Mutational analysis of a nanobody designed against a Pvc16 N-terminal domain-containing protein

The target is a Pvc16 N-terminal domain-containing protein from a Cytophagales bacterium, and the sequence may represent only one domain. The site spans a helical face bearing Q12, D15, F16, K18, V19 and F111, with flanking loops around Q22 and P124. Structures and binding changes alike come from computational prediction, with no laboratory measurement.

Target: MIYNALQAVVSQLNDFLKVNFQQTEDKAILGTILDEEGSVPEGNRNKVIMTVVNMDQETAAQWARTFVREERGGKKYELNNPLNFNVDILVSTLFTDYDESLKFLSEAIYFFQAKSVFTKEDTPKLPDNIQQLSFETIKLTYGEAHSLWTALGAKYMPSVLFKMRMLSFQNSERQEVYEVLYPVVVATPDHNMN

Starting nanobody: QVQLVESGGGLVQAGGSLRLSCAASGFTISNYDAWWYRQAPGKEREWVAAILSIIDGTWYADSVKGRFTISRDNAKNTVYLQMNSLKPEDTAVYYCNVRGLSSSPRVEDYWGQGTQVTVSA

Structure prediction before any mutation:
Amino acid sequence: MIYNALQAVVSQLNDFLKVNFQQTEDKAILGTILDEEGSVPEGNRNKVIMTVVNMDQETAAQWARTFVREERGGKKYELNNPLNFNVDILVSTLFTDYDESLKFLSEAIYFFQAKSVFTKEDTPKLPDNIQQLSFETIKLTYGEAHSLWTALGAKYMPSVLFKMRMLSFQNSERQEVYEVLYPVVVATPDHNMN
Amino acid sequence: QVQLVESGGGLVQAGGSLRLSCAASGFTISNYDAWWYRQAPGKEREWVAAILSIIDGTWYADSVKGRFTISRDNAKNTVYLQMNSLKPEDTAVYYCNVRGLSSSPRVEDYWGQGTQVTVSA
Repeated sequence: MIYNALQAVVSQLNDFLKVNFQQTEDKAILGTILDEEGSVPEGNRNKVIMTVVNMDQETAAQWARTFVREERGGKKYELNNPLNFNVDILVSTLFTDYDESLKFLSEAIYFFQAKSVFTKEDTPKLPDNIQQLSFETIKLTYGEAHSLWTALGAKYMPSVLFKMRMLSFQNSERQEVYEVLYPVVVATPDHNMN
Repeated sequence: QVQLVESGGGLVQAGGSLRLSCAASGFTISNYDAWWYRQAPGKEREWVAAILSIIDGTWYADSVKGRFTISRDNAKNTVYLQMNSLKPEDTAVYYCNVRGLSSSPRVEDYWGQGTQVTVSA
């Protein structure tokens, strides 16, 4: 589920990078920054590297268990309970030329600014049970960035961190069911949790 | 059934124009990134134009910029390549390609059969 969703996004990012840099090869990959030996894998060189660095299940989805029921012509329509995942994705650039690292990172940032929501209609490779993905930038303090890169075991490189929210439904009744998408109403954890 | 059918190729004199069509069936082409590629004899296949679903924009290879125009007619589920000011070096088989056809496990990125474009001096 998560792998296929991320590969769908990587495919579109690759199309965008290919046209903007007149490239013939895909430049974005999904992978770890370092291999098990602490070295940069050969396939990661001169690439935009998308790395999952955290993942949690949204508990607020239980609060949004309001079934949407709509009667039309005496028939009932309902949504199953949504299942939301939050995935933190680090987008790093590791090019031999530092200028190229900044150029590719800038285009990747622009891509997610221009397309922050991916739906089944515009992202056909999304798994069938995924209704949408949404991306927002996570701002890091210098200390948080230090902690992140220390945990990764890699030296700092040009990067941006996104939170990807994955909205999924499990349909149990398919006959006469209309797919109803609400804006994701997420009870965001309060930073002032006492 | 998923299909892409290219048409509109043929023989044209240098400086002339052709319009290629890529008619899609079995899916809504505007939801996908659509590409025109070409392959001249003995050369690798290269992209020449793209219309992306992502930003609703058009892009061109430097070799055709200003001469070729990609467009889409959603009502006809068709992508076009308008080729103007044609040169002998534009002679190739032109292919329509759609990336992101993955809603079915049996549907890969799809290529049409190609249409021959020949530009005479």

Numbering is sequential along each chain, not by an antibody scheme. All mutations are in the binder, and each variant is built on and compared with the incumbent, the best design so far.

1. A50->Y, I54->S, S103->F and D109->Y together are predicted to diminish binding sharply, leaving no reliable pose. In the starting design, CDR2 residue I54 rests against target Q12, F111 and K115, while the other three make little or no contact. Serine would give up that nonpolar surface, but the cause is not isolated.

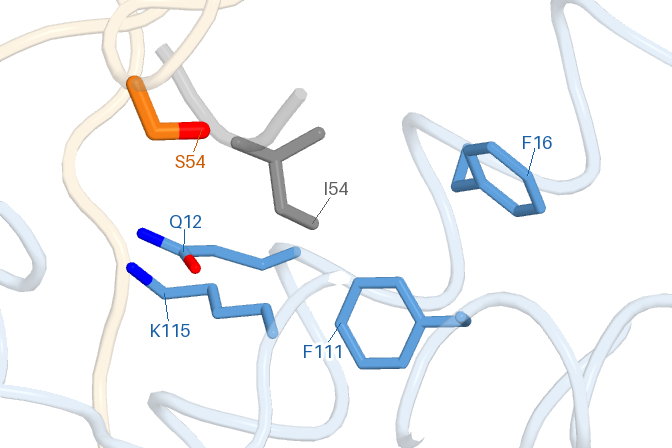
I54->S near target Q12, F111 and K115, overlaid on the incumbent's pose, with the old side chain gray, the new one orange and target residues blue. These views use one predicted model apiece and draw its polar contacts as dashes; the text goes by what most predictions agree on, which may be fewer bonds.

2. Combining N31->D, I55->F and S103->Y is predicted to diminish binding greatly. Beforehand, N31 (CDR1) contacts target E121, I55 (CDR2) meets F16 and A114, and S103 (CDR3) grazes P124. An aspartate near E121 could be repelled, although no dependable complex emerges to check this.

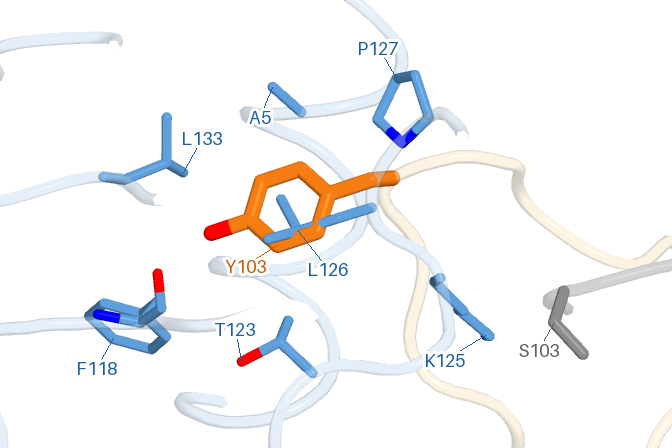
S103->Y near target K125 and L126, overlaid on the incumbent's pose.

3. I55->Y alone is predicted to diminish binding severely, with no credible pose. Isoleucine occupies a nonpolar patch at target F16 and A114, where tyrosine's length or the burial of its hydroxyl may be costly.

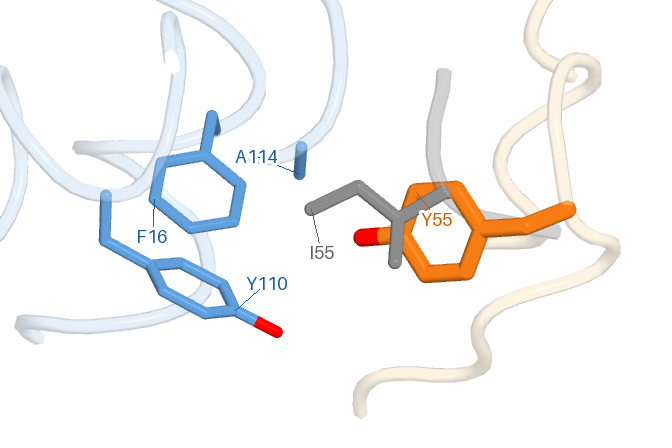
I55->Y near target F16, Y110 and A114, overlaid on the incumbent's pose.

4. With D33->F, A50->S and S103->T, predicted binding falls steeply and placement becomes uncertain. D33 in CDR1 lies against target D15, a like-charge pairing, whereas the other two only brush the target. Phenylalanine removes the charge but offers a carboxylate no polar partner.

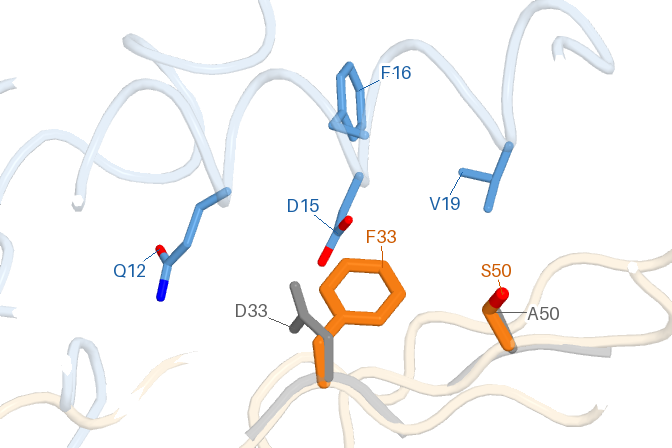
D33->F and A50->S near target D15 and V19, overlaid on the incumbent's pose.

5. N31->S, D33->S and L52->I are predicted to diminish binding heavily, again without a trustworthy pose. Serine may be too short to engage target D15, and branching nearer the backbone could disturb the fit of CDR2 residue L52 against D15 and V19.

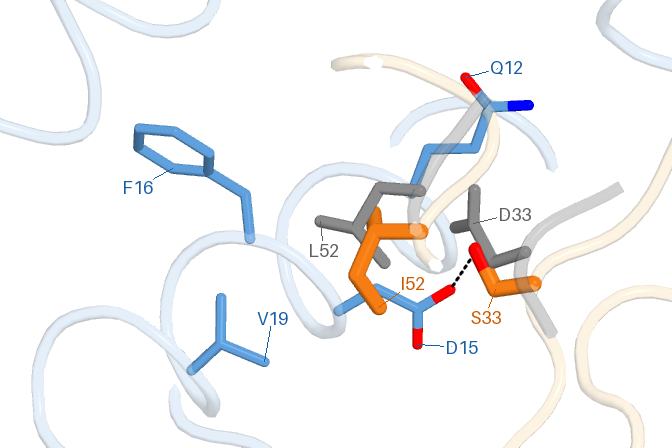
L52->I and D33->S beside target Q12, D15 and V19.

6. For D33->G, S53->L and G100->L, the prediction is greatly diminished binding and no settled complex. Glycine leaves no side chain facing target D15. The leucines add bulk where S53 skims Q12 and D122 and G100 skims P124 and K125.

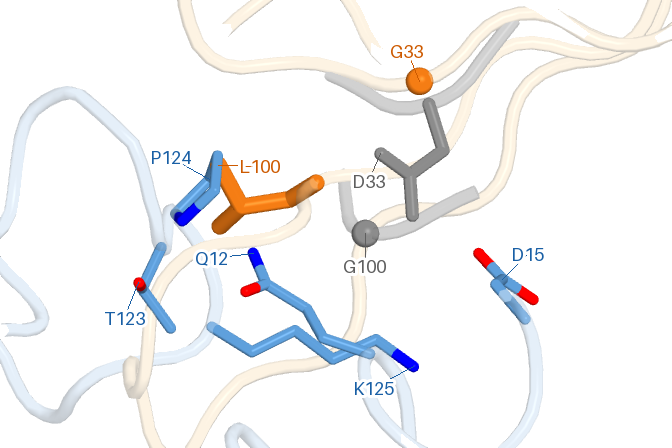
D33->G and G100->L near target D15, P124 and K125, overlaid on the incumbent's pose.

7. W35->I, G100->I and S102->D are predicted to diminish binding drastically, and the pose is unresolved. The broad ring of W35 covers target D15, K18 and V19, a span isoleucine is unlikely to match. The two CDR3 mutations, at light contacts with K125, may also contribute.

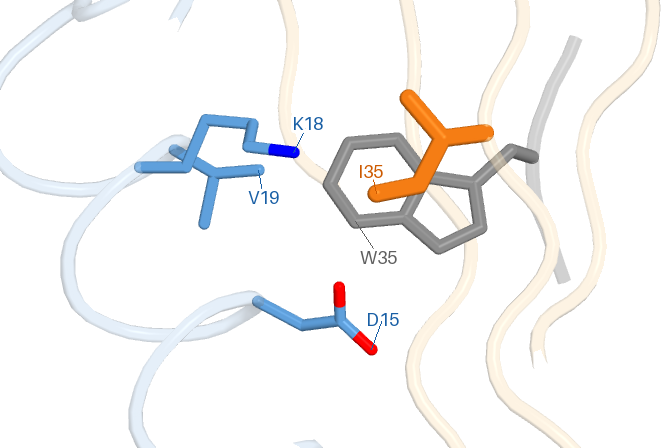
W35->I beside target D15, K18 and V19.

8. Y32->F, I55->Y, G100->S and D109->S bring a large predicted loss of binding and no reliable placement. Y32 had rested on target P124. The tyrosine at 55, facing F16, suffices for such a loss in variant 3, so little is learned about the others.

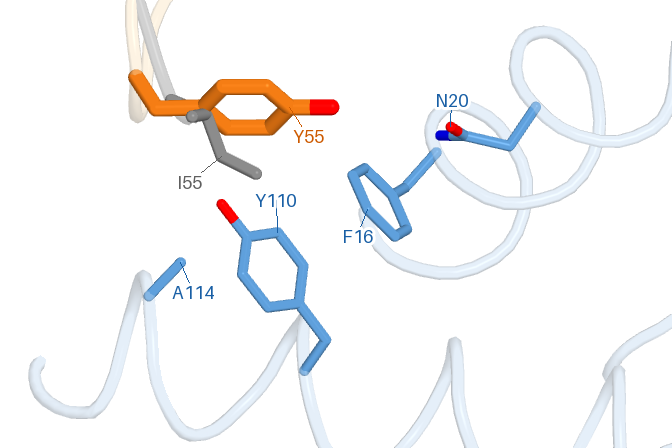
I55->Y near target F16, N20 and A114, overlaid on the incumbent's pose.

9. D33->N alone is predicted to boost binding greatly, and this variant becomes the incumbent. The neutral amide hydrogen-bonds to target Q12 and D15, and binder I55 gains contact with F111. Asparagine keeps aspartate's size while supplying a donor, apparently turning repulsion into attraction. Variants 4 to 6 also remove the charge, but lack this amide and carry other mutations.

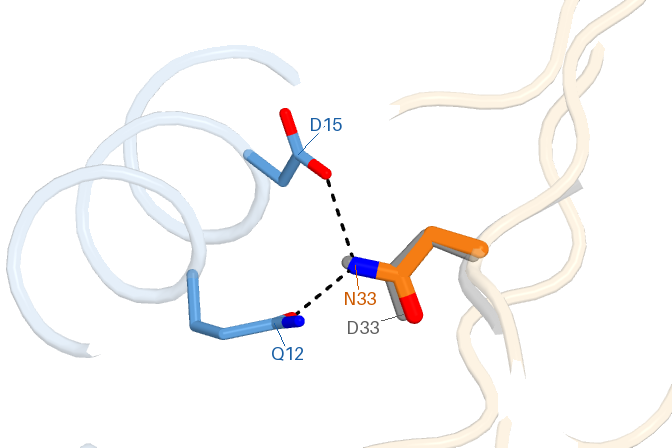
D33->N beside target Q12 and D15.

10. N31->K, L52->G, I55->G and S102->T are predicted to diminish binding sharply, with no dependable pose. The glycines remove side chains lying against target D15, F16 and F111, probably hollowing out the interface. N31 and S102 had made only glancing contacts.

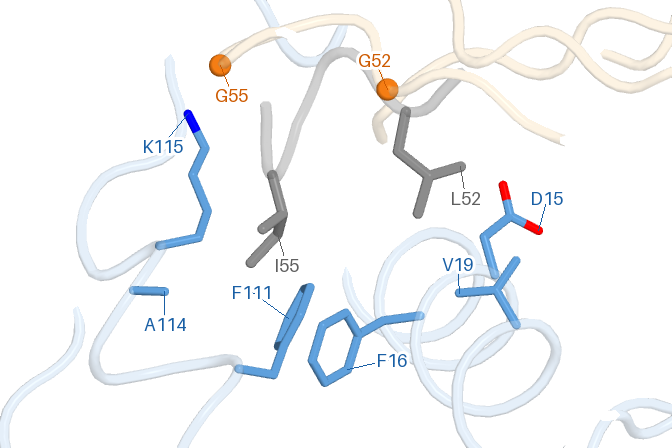
I55->G and L52->G near target D15, F16 and F111, overlaid on the incumbent's pose.

11. Predicted binding drops heavily with N33->Y, A50->I, R99->H and V107->R, and no convincing complex forms. Tyrosine displaces the amide bonded to target Q12 and D15. Histidine, shorter and mostly neutral, is unlikely to preserve the salt bridges from CDR3 residue R99 to D15 and D26.

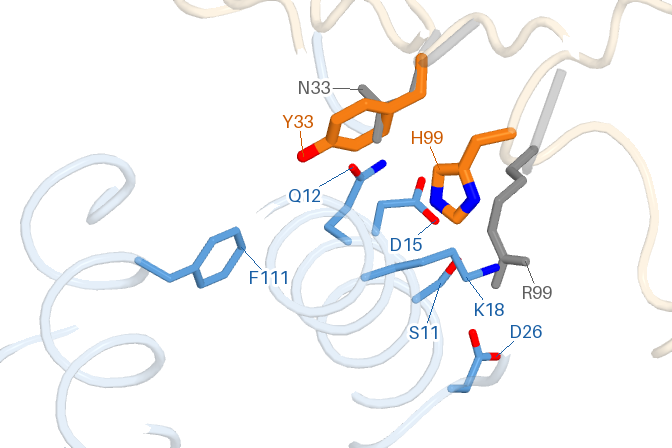
R99->H and N33->Y near target Q12, D15 and D26, overlaid on the incumbent's pose.

12. I55->L, P105->S and R106->M are predicted to diminish binding. Leucine retains target F16 and F111, S105 moves closer to N4, and position 106 stays clear of the target. Framework D62 loses its packing with Q22 while L52 gains V19, so the contacts offer no clear explanation.

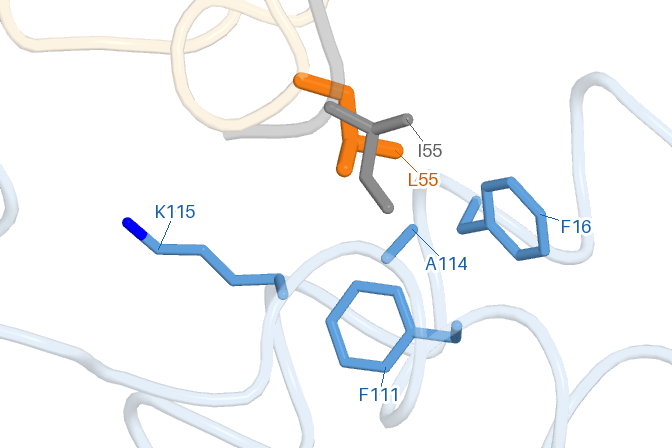
I55->L beside target F16 and F111.

13. I55->F, L101->I and P105->G are predicted to boost binding, giving a new incumbent with a shifted pose. F55 adds target A114 and K115 to F16 and F111, suggesting that this patch suits a ring lacking tyrosine's hydroxyl. I101 reaches Q7 and S11, where leucine had no stable contact, and G105 grazes Y3 and N4. Binder Y32 trades P124 for packing and a hydrogen bond with K125, while R99 loses its bridge to D15. No single mutation can take the credit.

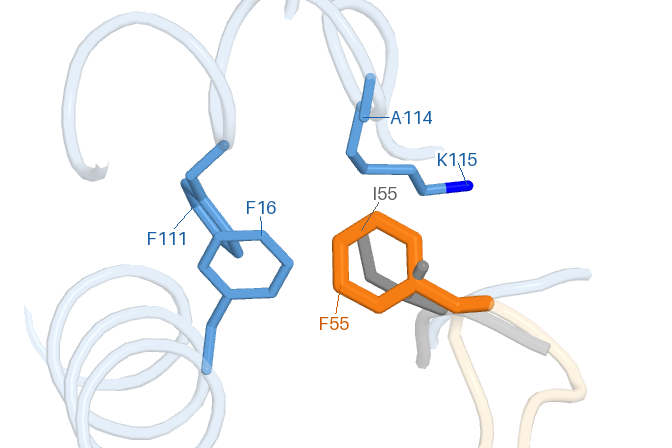
I55->F beside target F16, F111, A114 and K115, with the old binder overlaid on the new pose.

14. F55->L, I101->R and S102->N are predicted to diminish binding greatly. The pose moves, and L55 leaves target F16, F111 and K115, touching only Y110 and A114. R101 gives up Q7 and S11 and merely brushes K125, whose charge may repel it. Binder Y32 and N102 also lose touch with K125, although R99 regains its bridge to D15.

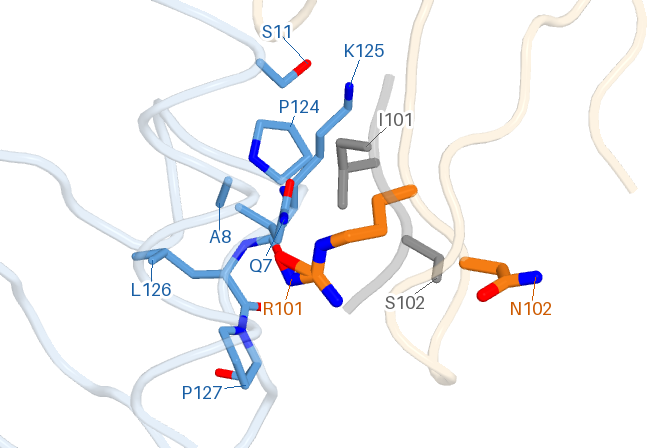
I101->R and S102->N near target Q7, S11 and K125.

15. With N31->D, S53->I, I54->V and S103->Y, the prediction is boosted binding, and all four are carried forward. I53 joins D31 on target P124, while the smaller V54 keeps F111 but releases Q12 and K115. Y103 retains a backbone hydrogen bond to N4 and now lies against K125, to which I101 gains a backbone bond. Better coverage of this loop plausibly offsets the lost bond from N33 to Q12. All three mutations of variant 2 are now present, so their effect evidently depends on context.

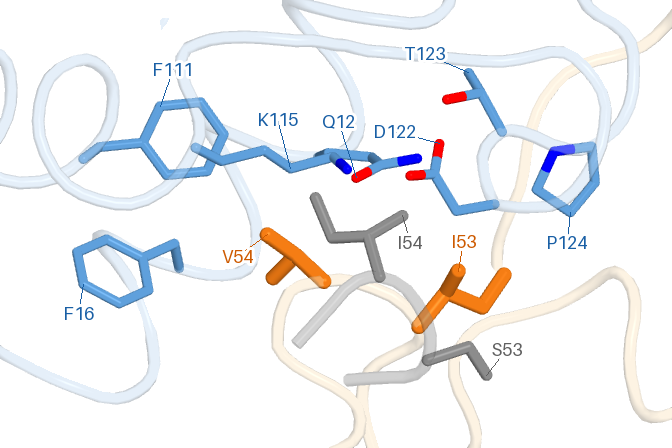
I54->V and S53->I near target F111, K115 and P124.

16. R99->G alone is predicted to diminish binding sharply. The salt bridge to target D26 disappears, as does the packing of binder N33 on D15 and W59 on F16. Arginine's contribution appears to outweigh its proximity to the like-charged K18, though glycine may also loosen CDR3.

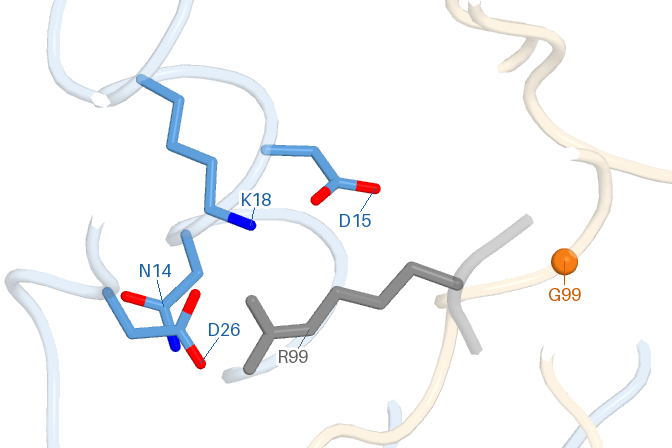
R99->G near target D15, K18 and D26.

17. The reversions I53->S, F55->I, I101->L and Y103->S are predicted to diminish binding. S53 leaves target P124, I55 loses A114, and S103 loses N4 and K125. L101 still meets Q7 and A8 and adds S11, but forfeits K125. A weaker hold on the P124 and K125 loop is a likely cause.

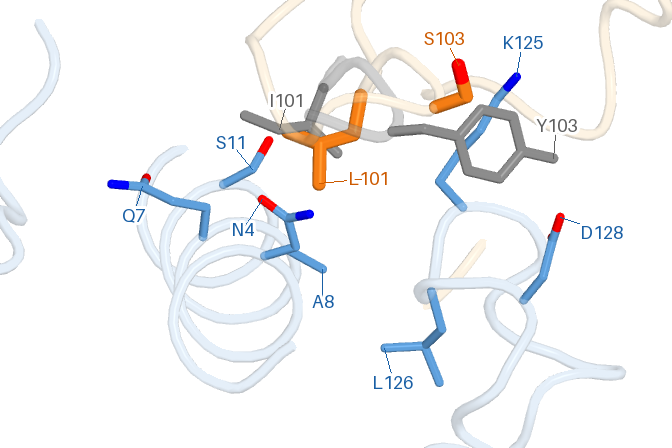
I101->L and Y103->S near target N4, Q7 and K125.

18. A50->K, L52->F, Y103->M and E108->M are predicted to diminish binding severely, leaving no credible pose. Lysine brings a charge beside nonpolar target V19, and phenylalanine may crowd D15 and V19. The methionines remove Y103's ring from K125 and E108's salt bridge to it.

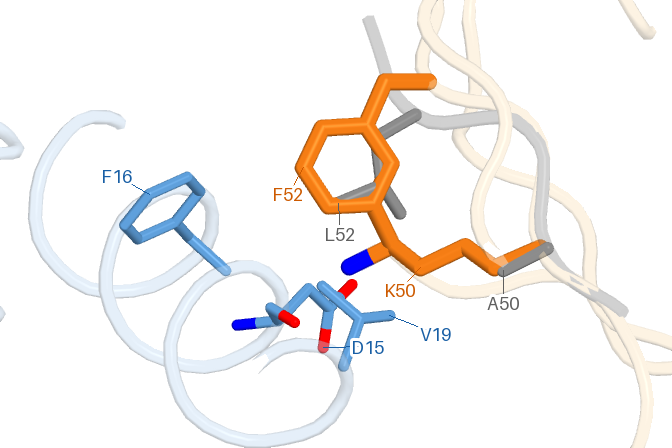
L52->F and A50->K near target D15, F16 and V19, overlaid on the incumbent's pose.

Variant 15 is the best design overall, with a confidently modelled interface and far stronger predicted binding than the start. It carries N31->D, D33->N, S53->I, I54->V, I55->F, L101->I, P105->G and S103->Y.

Final nanobody: QVQLVESGGGLVQAGGSLRLSCAASGFTISDYNAWWYRQAPGKEREWVAAILIVFDGTWYADSVKGRFTISRDNAKNTVYLQMNSLKPEDTAVYYCNVRGISYSGRVEDYWGQGTQVTVSA

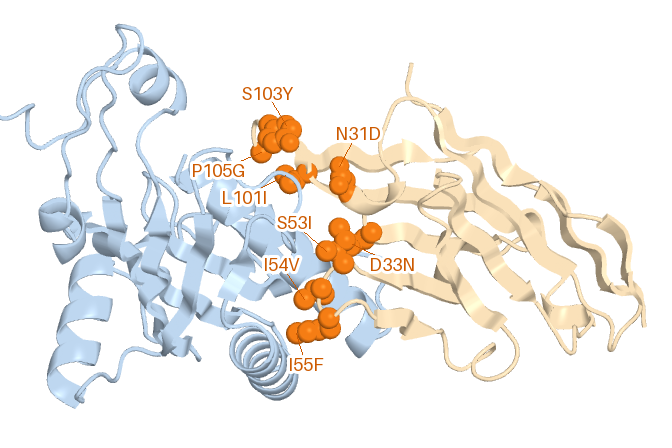
The final complex, with the target pale blue, the binder pale orange and side chains differing from the start as orange spheres.

The predictions favor a neutral amide at binder position 33 facing target D15 and arginine at 99 pairing with D26, both supported by single mutations. They also favor nonpolar cover for the helices: W35, W47, L52 and W59 around target V19, and V54 and F55 on the F111 patch. Evidence from combined mutations supports enclosing target P124 and K125 with binder I53, I101 and Y103, alongside a hydrogen bond from Y32 and a salt bridge from E108.

The clearest things to avoid are aspartate at 33, tyrosine at 55 and glycine at 99. Replacing A50, L52 or G100 always accompanies large predicted losses, but none is changed alone, so keeping them is a precaution.